The starting design was a 116-residue nanobody directed at the AsnC/Lrp ligand binding domain-containing transcription regulator of Candidatus Lokiarchaeota. It did not sit against the target in any reliably modelled way. All structures and binding effects described here were computed, and none was measured.

Target sequence: MEKIKMSTQDKVVAFILLVTDSVATQQIFHDVKKMDKVKEAHMIYGDYDLIIKVELNNLQEMTAFMMQLRKDFAVKKSSTLITLSEGNSS

Starting nanobody: QVQLVESGGGLVQPRGSLRLSCAASGFTTPIEFMSWYRQAPGKEREMVSTILARLGLTNYSDSVKGRFTISRDNAKNTVYLHMNSLKPEDTAVYYCNADGEEAFPWGQGTQVTVSS

Here is the predicted structure of the unmutated complex.
């Protein structure tokens, strides 16, 4: 087992939790599902309204993705959870 | 209310140095993810550097790698961008941004001008 390690050049897999304006949640859900980097999207019940899984080429793309979300949508709050990988497997 | 305030910009000669500051206030949850962006006239805003506070990881765009250093002051909830070996191409308005509890409106930014 490799040590848990993250390089800024490694592919980033993250889950982003979003609080949205209630009137916009369904439209945002449909729009984010169309984004190439979004691998999963779900409307959820709880403290957050949406969860999305994204796969990005590096950390720089992660920050750009978050900027795009805030530019394009009415996001009230976000929490980004970046997965840690033990290593590659196929 | 959430606020991000950039400061420290100015006019500097080529190969000079500047330190930018980004002070964050009004957040009710820990800020994990802070970034610097810049926008030159007629260009799109681009990411310059980011820091993941808990993991201690930093990232830089290729255009600034080796010249700029991002750091965080744990006591002040403040992030810095130390810019060295400045070039005319670094002339831009610099903005900071953070992931957190509220939507992150862009602030006024801080102007960095490197004379040619």
């Amino acid at each position: 087992m490799e040590k848990i390690k993250m390089s800024t050049q490694d592919k980033v897999v993250a889950f982003i939790l979003l609080v949205t304006d209630s009137v916009a949640t369904q439209q945002i859900f449909h729009d984010v599902k169309k984004m190439d980097k979004v691998k999963e999207a779900h409307m959820i019940y709880g403290d957050y309204d949406l969860i999305i899984k994204v796969e990005l080429n590096n950390l720089q793309e992660m920050t750009a993705f978050m900027m795009q979300l805030r530019k394009d949508f009415a996001v009230k709050k976000s929490s980004t959870l970046i997965t840690l990988s033990e290593g590659n497997s196929s | 209310q959430v606020q991000l305030v950039e400061s420290g910009g100015g006019l500097v000669q080529p190969r000079g140095s500047l330190r930018l500051s980004c002070a964050a206030s009004g957040f009710t949850t820990p800020i994990e993810f802070m970034s610097w962006y810049r926008q030159a006239p007629g260009k799109e805003r681009e990411m310059v550097s980011t820091i993941l506070a808990r993991l201690g990881l930093t990232n830089y765009s290729d255009s600034v790698k080796g010249r700029f250093t991002i750091s965080r002051d744990n006591a002040k909830n403040t992030v810095y961008l130390h810019m060295n070996s400045l070039k005319p191409e670094d002339t831009a308005v610099y903005y900071c941004n953070a992931d957190g509890e509220e939507a992150f409106p862009w602030g006024q930014g801080t102007q960095v001008t490197v004379s040619s």

Residues are numbered sequentially along each chain, without an antibody numbering scheme. Every swap was made in the nanobody, and each variant was compared with its parent, the best design up to that point.

## Variant 1: E101Q

The CDR3 swap E101Q was predicted to stabilize the complex. The nanobody now took up a defined position, with Gln101 forming a backbone-to-backbone hydrogen bond to Ser78 in a target strand. Glutamine keeps the length of glutamate but drops its charge, which may have made this strand easier to approach. This variant became the parent.

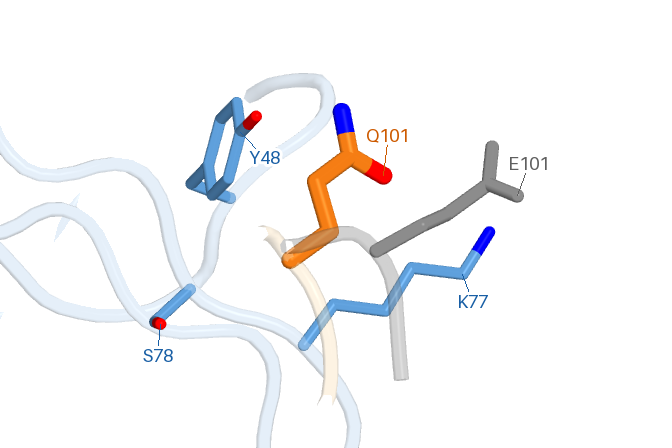
E101Q beside target Tyr48, Lys77 and Ser78, with the old side chain in gray, the new one in orange and target residues in blue. Each close-up shows one of several predicted models, with close polar atoms joined by dashes; only those that persist from model to model count as bonds in the text.

## Variant 2: Q101T

With Q101T, the nanobody was expected to be a weaker binder. The parent's bond to target Ser78 used only main-chain atoms, yet threonine left the complex without a dependable arrangement. Its short, branched side chain may have altered how the loop presented its backbone.

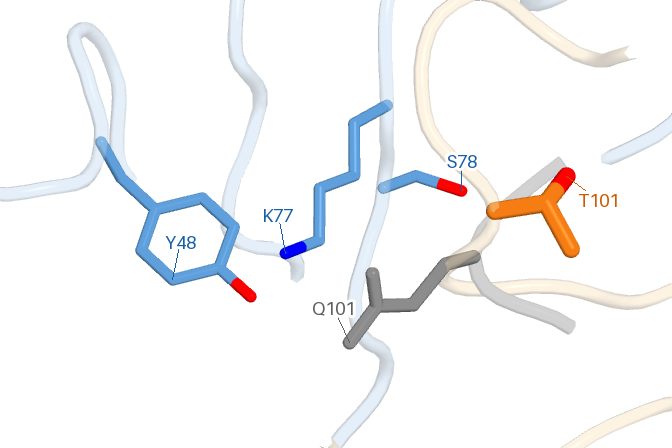
Q101T with target Tyr48, Lys77 and Ser78.

## Variant 3: L52M

L52M, in CDR2, was predicted to destabilize the complex. Leu52 had rested against target Leu59 and Ile82, whereas the methionine variant could not be placed reliably. Both side chains are hydrophobic, so the compact shape of leucine may have suited this patch better than a longer, more flexible chain.

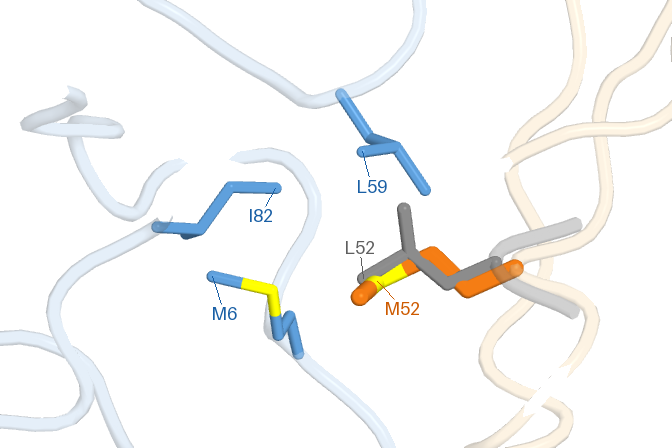
L52M near target Met6, Leu59 and Ile82.

## Variant 4: L55E

Another CDR2 swap, L55E, gave what was expected to be a weaker binder. Leu55 had only grazed target Leu84, but with glutamate the binding position became uncertain. A charge beside a hydrophobic side chain may have been costly, although so light a contact explains little.

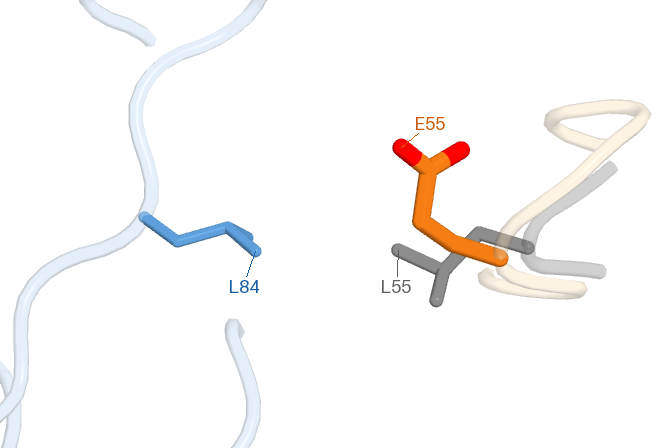
L55E and target Leu84.

## Variant 5: D99N/E102M

Together, the CDR3 swaps D99N/E102M were predicted to destabilize the complex severely. Asp99 had formed a salt bridge with target Arg70, and Glu102 had lain at the fringe of target Arg70, Lys76 and Lys77. The variant removed two negative charges near this basic patch and had no well-defined placement. Neither swap could be blamed from this result alone.

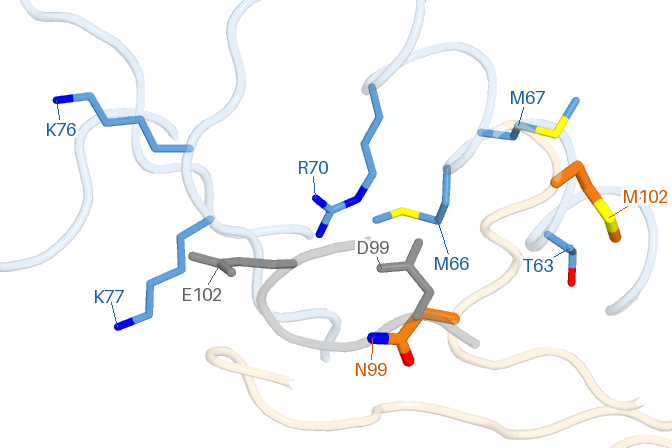
D99N/E102M with target Thr63, Met66, Met67, Arg70, Lys76 and Lys77.

## Variant 6: L52F/E102M

The L52F/E102M variant was expected to be a weaker binder than its parent. It put a bulky ring where Leu52 had met target Leu59 and Ile82, and it removed the charge of Glu102 near the target's basic residues. No trustworthy arrangement emerged, and either change could have been responsible.

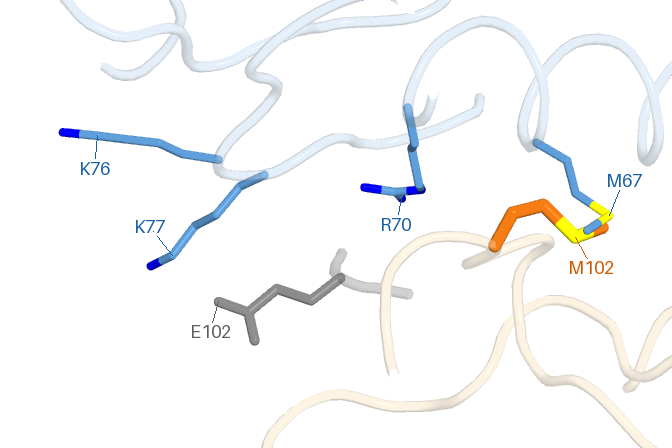
E102M near target Met67, Arg70, Lys76 and Lys77, with the variant laid onto the earlier design's pose.

## Variant 7: Q101H

Q101H was predicted to destabilize the complex. As with threonine, the placement that included the backbone bond to target Ser78 was no longer secure. Glutamate, threonine and histidine had all fallen short of glutamine, suggesting that the position needed a side chain that was at once neutral, long and flexible.

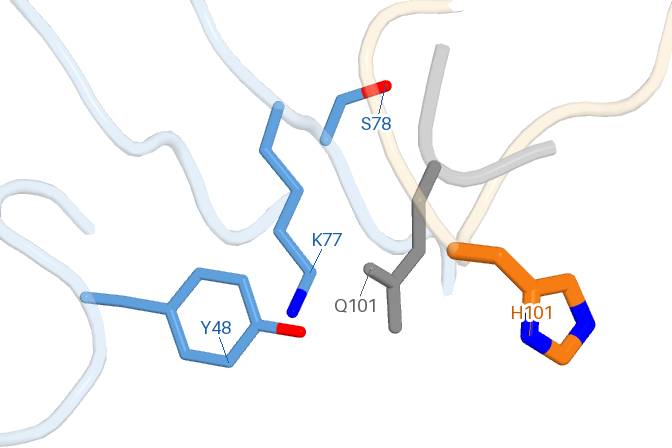
Q101H with target Tyr48, Lys77 and Ser78.

## Variant 8: L57F/N59R

A much weaker binder was expected from the CDR2 pair L57F/N59R. Leu57 had lain against target Met6 and Ser7. The nanobody's Asn59 had hydrogen-bonded to the backbone of target Thr8 and Gln60 while packing against target Leu59 and Gln60. Both replacements were larger and may have crowded this region, but the variant's position was too uncertain to tell.

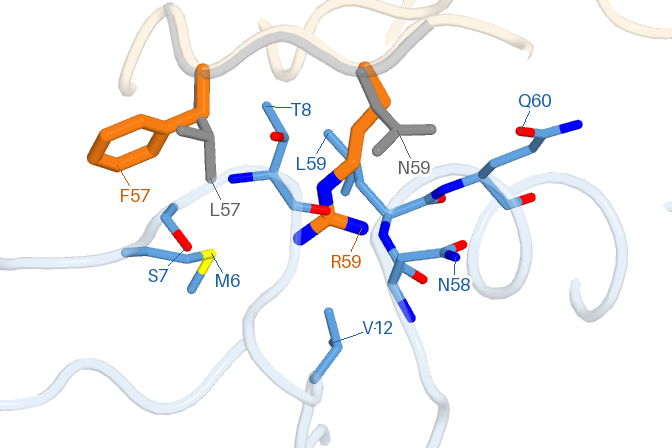
L57F/N59R near target Met6, Ser7, Thr8, Leu59 and Gln60, with the variant laid onto the earlier design's pose.

## Variant 9: D99N

On its own, D99N was predicted to stabilize the complex. The salt bridge to target Arg70 became a hydrogen bond, and Gln101 gained packing against target Ser78. A salt bridge must repay the cost of stripping water from two charges, so a neutral amide may have been the cheaper partner. The result also pointed to E102M, alone or in combination, as the problem in variant 5. D99N joined E101Q in the parent.

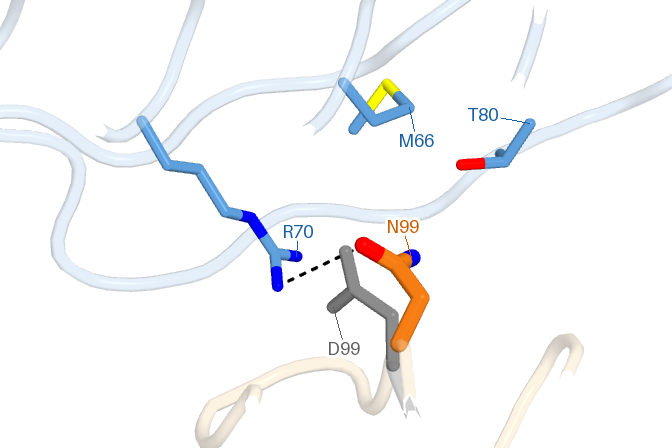
D99N with target Met66, Arg70 and Thr80.

## Variant 10: F104N

F104N, in CDR3, was expected to make a stronger binder. Phe104 had leaned on target Arg70, whereas Asn104 hydrogen-bonded to it and packed against target Met67. The nanobody also shifted. Its Phe33 moved from target Thr63 and Met66 to Met62, its Leu52 and Leu55 settled against target Met6 and Leu84 respectively, and its Tyr37 left target Met67. The gain may have come from the new hydrogen bond, the repacking or both. F104N was carried forward.

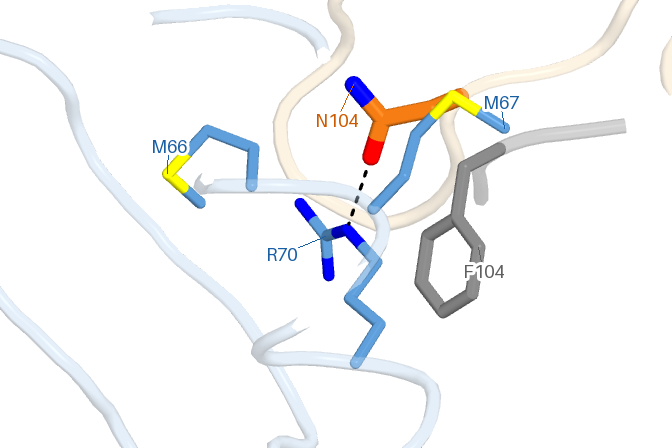
F104N with target Met66, Met67 and Arg70.

## Variant 11: G100T/A103G

The CDR3 pair G100T/A103G was predicted to destabilize the complex. Thr100 kept the backbone hydrogen bond that Gly100 had made to target Arg70, and Gly103 only brushed that arginine, as Ala103 had. The contacts did not explain the result, though both swaps would change the loop's flexibility.

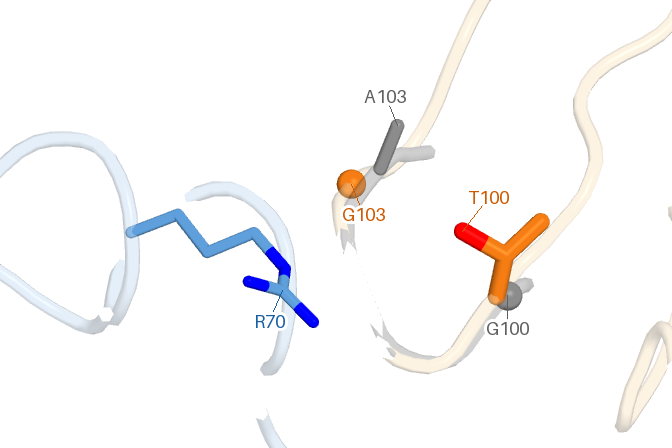
G100T/A103G beside target Arg70.

## Variant 12: E102M

Tested alone, E102M was expected to give a weaker binder. Glu102 had made only marginal contact with the target's basic patch, while Met102 packed against target Met67 and the nanobody shifted. Its Glu32 gained a hydrogen bond to target Ser79, and its Phe33 regained target Thr63 and Met66. However, Leu52 left target Met6, and both Gly100 and Gln101 lost backbone hydrogen bonds to target Arg70. The new contacts apparently did not make up for these losses.

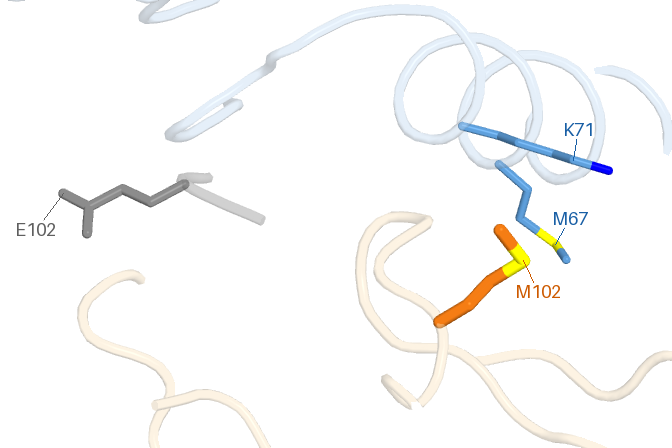
E102M near target Met67 and Lys71, with the old binder laid onto the new pose.

## Variant 13: A103G

A103G by itself was predicted to destabilize the complex greatly. Position 103 still made only slight contact with target Arg70, but its neighbours changed. Gln101 lost its packing on target Lys77 and Asn104 its hydrogen bond to target Arg70, although Asn99 gained one to target Thr80. Glycine may have loosened a loop whose shape mattered. The loss exceeded that in variant 11, hinting that G100T had softened it.

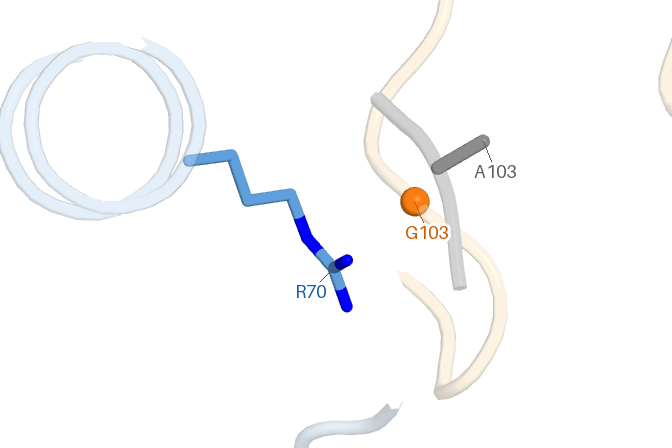
A103G beside target Arg70.

## Variant 14: L52F/A103G

Combining L52F/A103G produced what was expected to be a weaker binder. Phe52 packed against target Leu59 and Ile82 in place of Leu52's contact with Met6, and Gly103 stayed at the edge of target Arg70. The nanobody's Phe33 lost target Met62, and its Leu57 lost target Lys5. The decline was smaller than with A103G alone, so the ring was not necessarily harmful here.

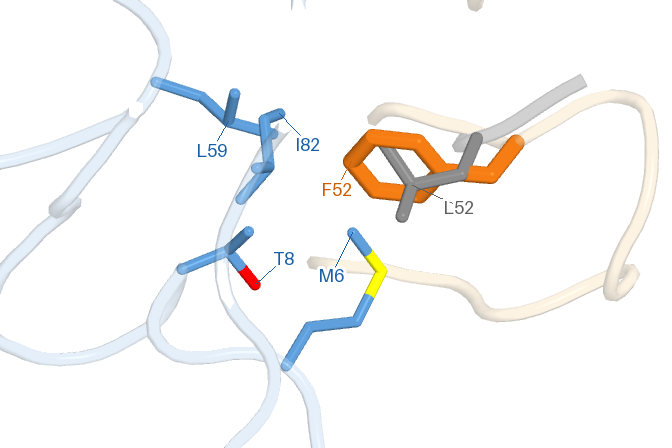
L52F with target Met6, Thr8, Leu59 and Ile82.

## Variant 15: F33L/E102P

F33L/E102P was predicted to destabilize the complex sharply. Phe33, in CDR1, had packed against target Met62 and Ile82, and Glu102 had bordered the basic patch. Leucine offers less hydrophobic surface, while proline removes the charge and constrains the backbone. Either could explain why the variant had no reliable position.

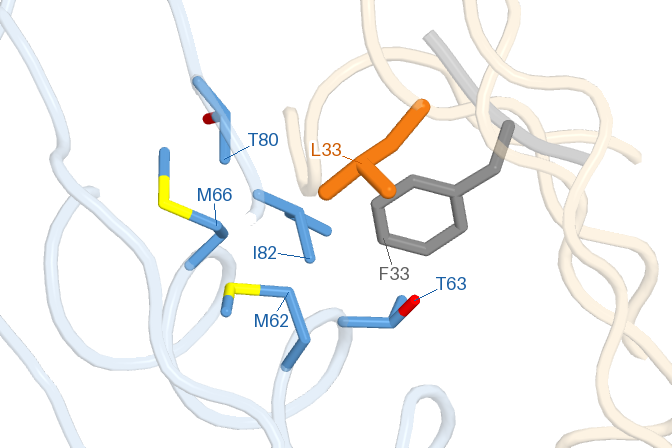
F33L with target Met62, Thr63, Met66, Thr80 and Ile82.

## Variant 16: A103P

With A103P, a far weaker binder was expected. Proline, like alanine, scarcely reached target Arg70. Asn59 gained packing on target Leu59, but Gln101 lost its packing on target Lys77 and Ser78, and Asn104 left target Met67. Since flexible glycine and rigid proline both disturbed neighbouring contacts, Ala103 probably served to maintain the loop's shape.

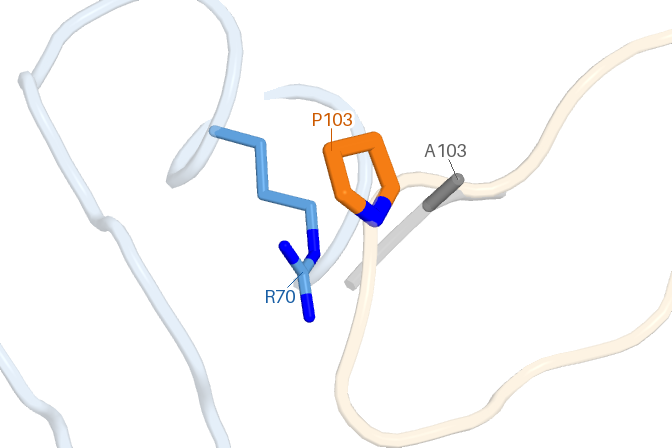
A103P beside target Arg70.

## Variant 17: N97F/G100T

The CDR3 pair N97F/G100T was predicted to stabilize the complex. Asn97 had hardly reached target Thr63 and Met67, whereas the larger Phe97 packed against Thr63. Thr100 gave up glycine's backbone bond to target Arg70 and only skimmed Arg70 and Ser78. Elsewhere, the Glu102 backbone hydrogen-bonded to target Arg70, Asn99 hydrogen-bonded to target Thr80, and Asn59 packed against target Leu59. The ring may have filled space beside the helix, but neither swap was tested alone. Both were kept.

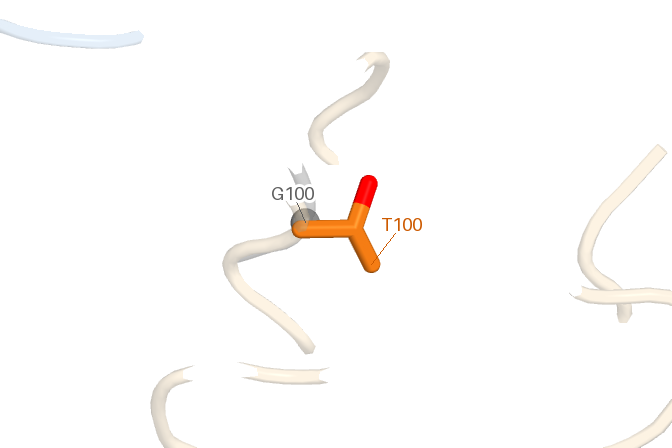
G100T, with no target residue close enough to be drawn.

## What the target wants from a binder

The best design was variant 17, carrying N97F/D99N/G100T/E101Q/F104N. It had a confidently modelled interface and was expected to be a much stronger binder than the starting design.

Final nanobody: QVQLVESGGGLVQPRGSLRLSCAASGFTTPIEFMSWYRQAPGKEREMVSTILARLGLTNYSDSVKGRFTISRDNAKNTVYLHMNSLKPEDTAVYYCFANTQEANPWGQGTQVTVSS

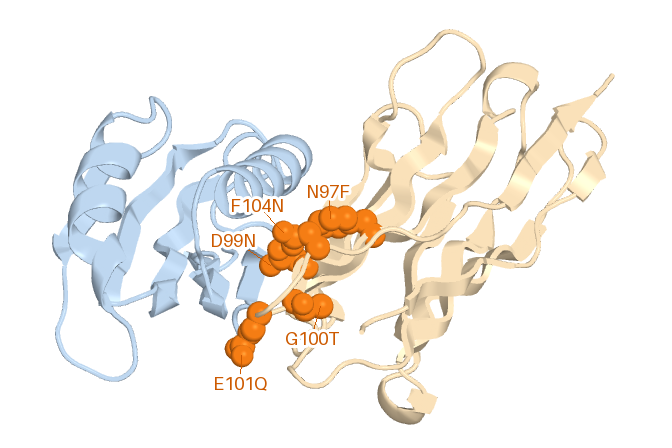
The final complex, with the target in pale blue, the nanobody in pale orange and the side chains that differ from the start as orange spheres.

The predictions favor neutral amides in CDR3, facing target Arg70 and the nearby strand. Gln101 bonded through its backbone to target Arg70 and Ser78, Asn104 hydrogen-bonded to target Arg70 and packed on Met66 and Met67, and Asn99 bonded to target Thr80. Glu102 and Ala103 were best left in place, apparently supporting this arrangement.

Around these bonds, the models favor mostly hydrophobic packing. Phe33 covered target Met62 and Ile82, Leu52 met target Met6, Leu57 met target Lys5, and Phe97, favored together with Thr100, rested on target Thr63. Other positions contributed without being tested individually: Glu32 bonded to target Thr80, Thr50 and Asn59 touched target Leu59, and the framework's Tyr37, Met47 and Trp106 lay along the target's helical stretch from Leu59 to Met67.

The predictions argue against glutamate, threonine or histidine at nanobody position 101, methionine at 52 or 102, glutamate at 55, and glycine or proline at 103. They also disfavor the pairs L57F/N59R and F33L/E102P. Above all, they favor side chains that keep CDR3 aligned with target Arg70 and Ser78 while preserving the packing around it.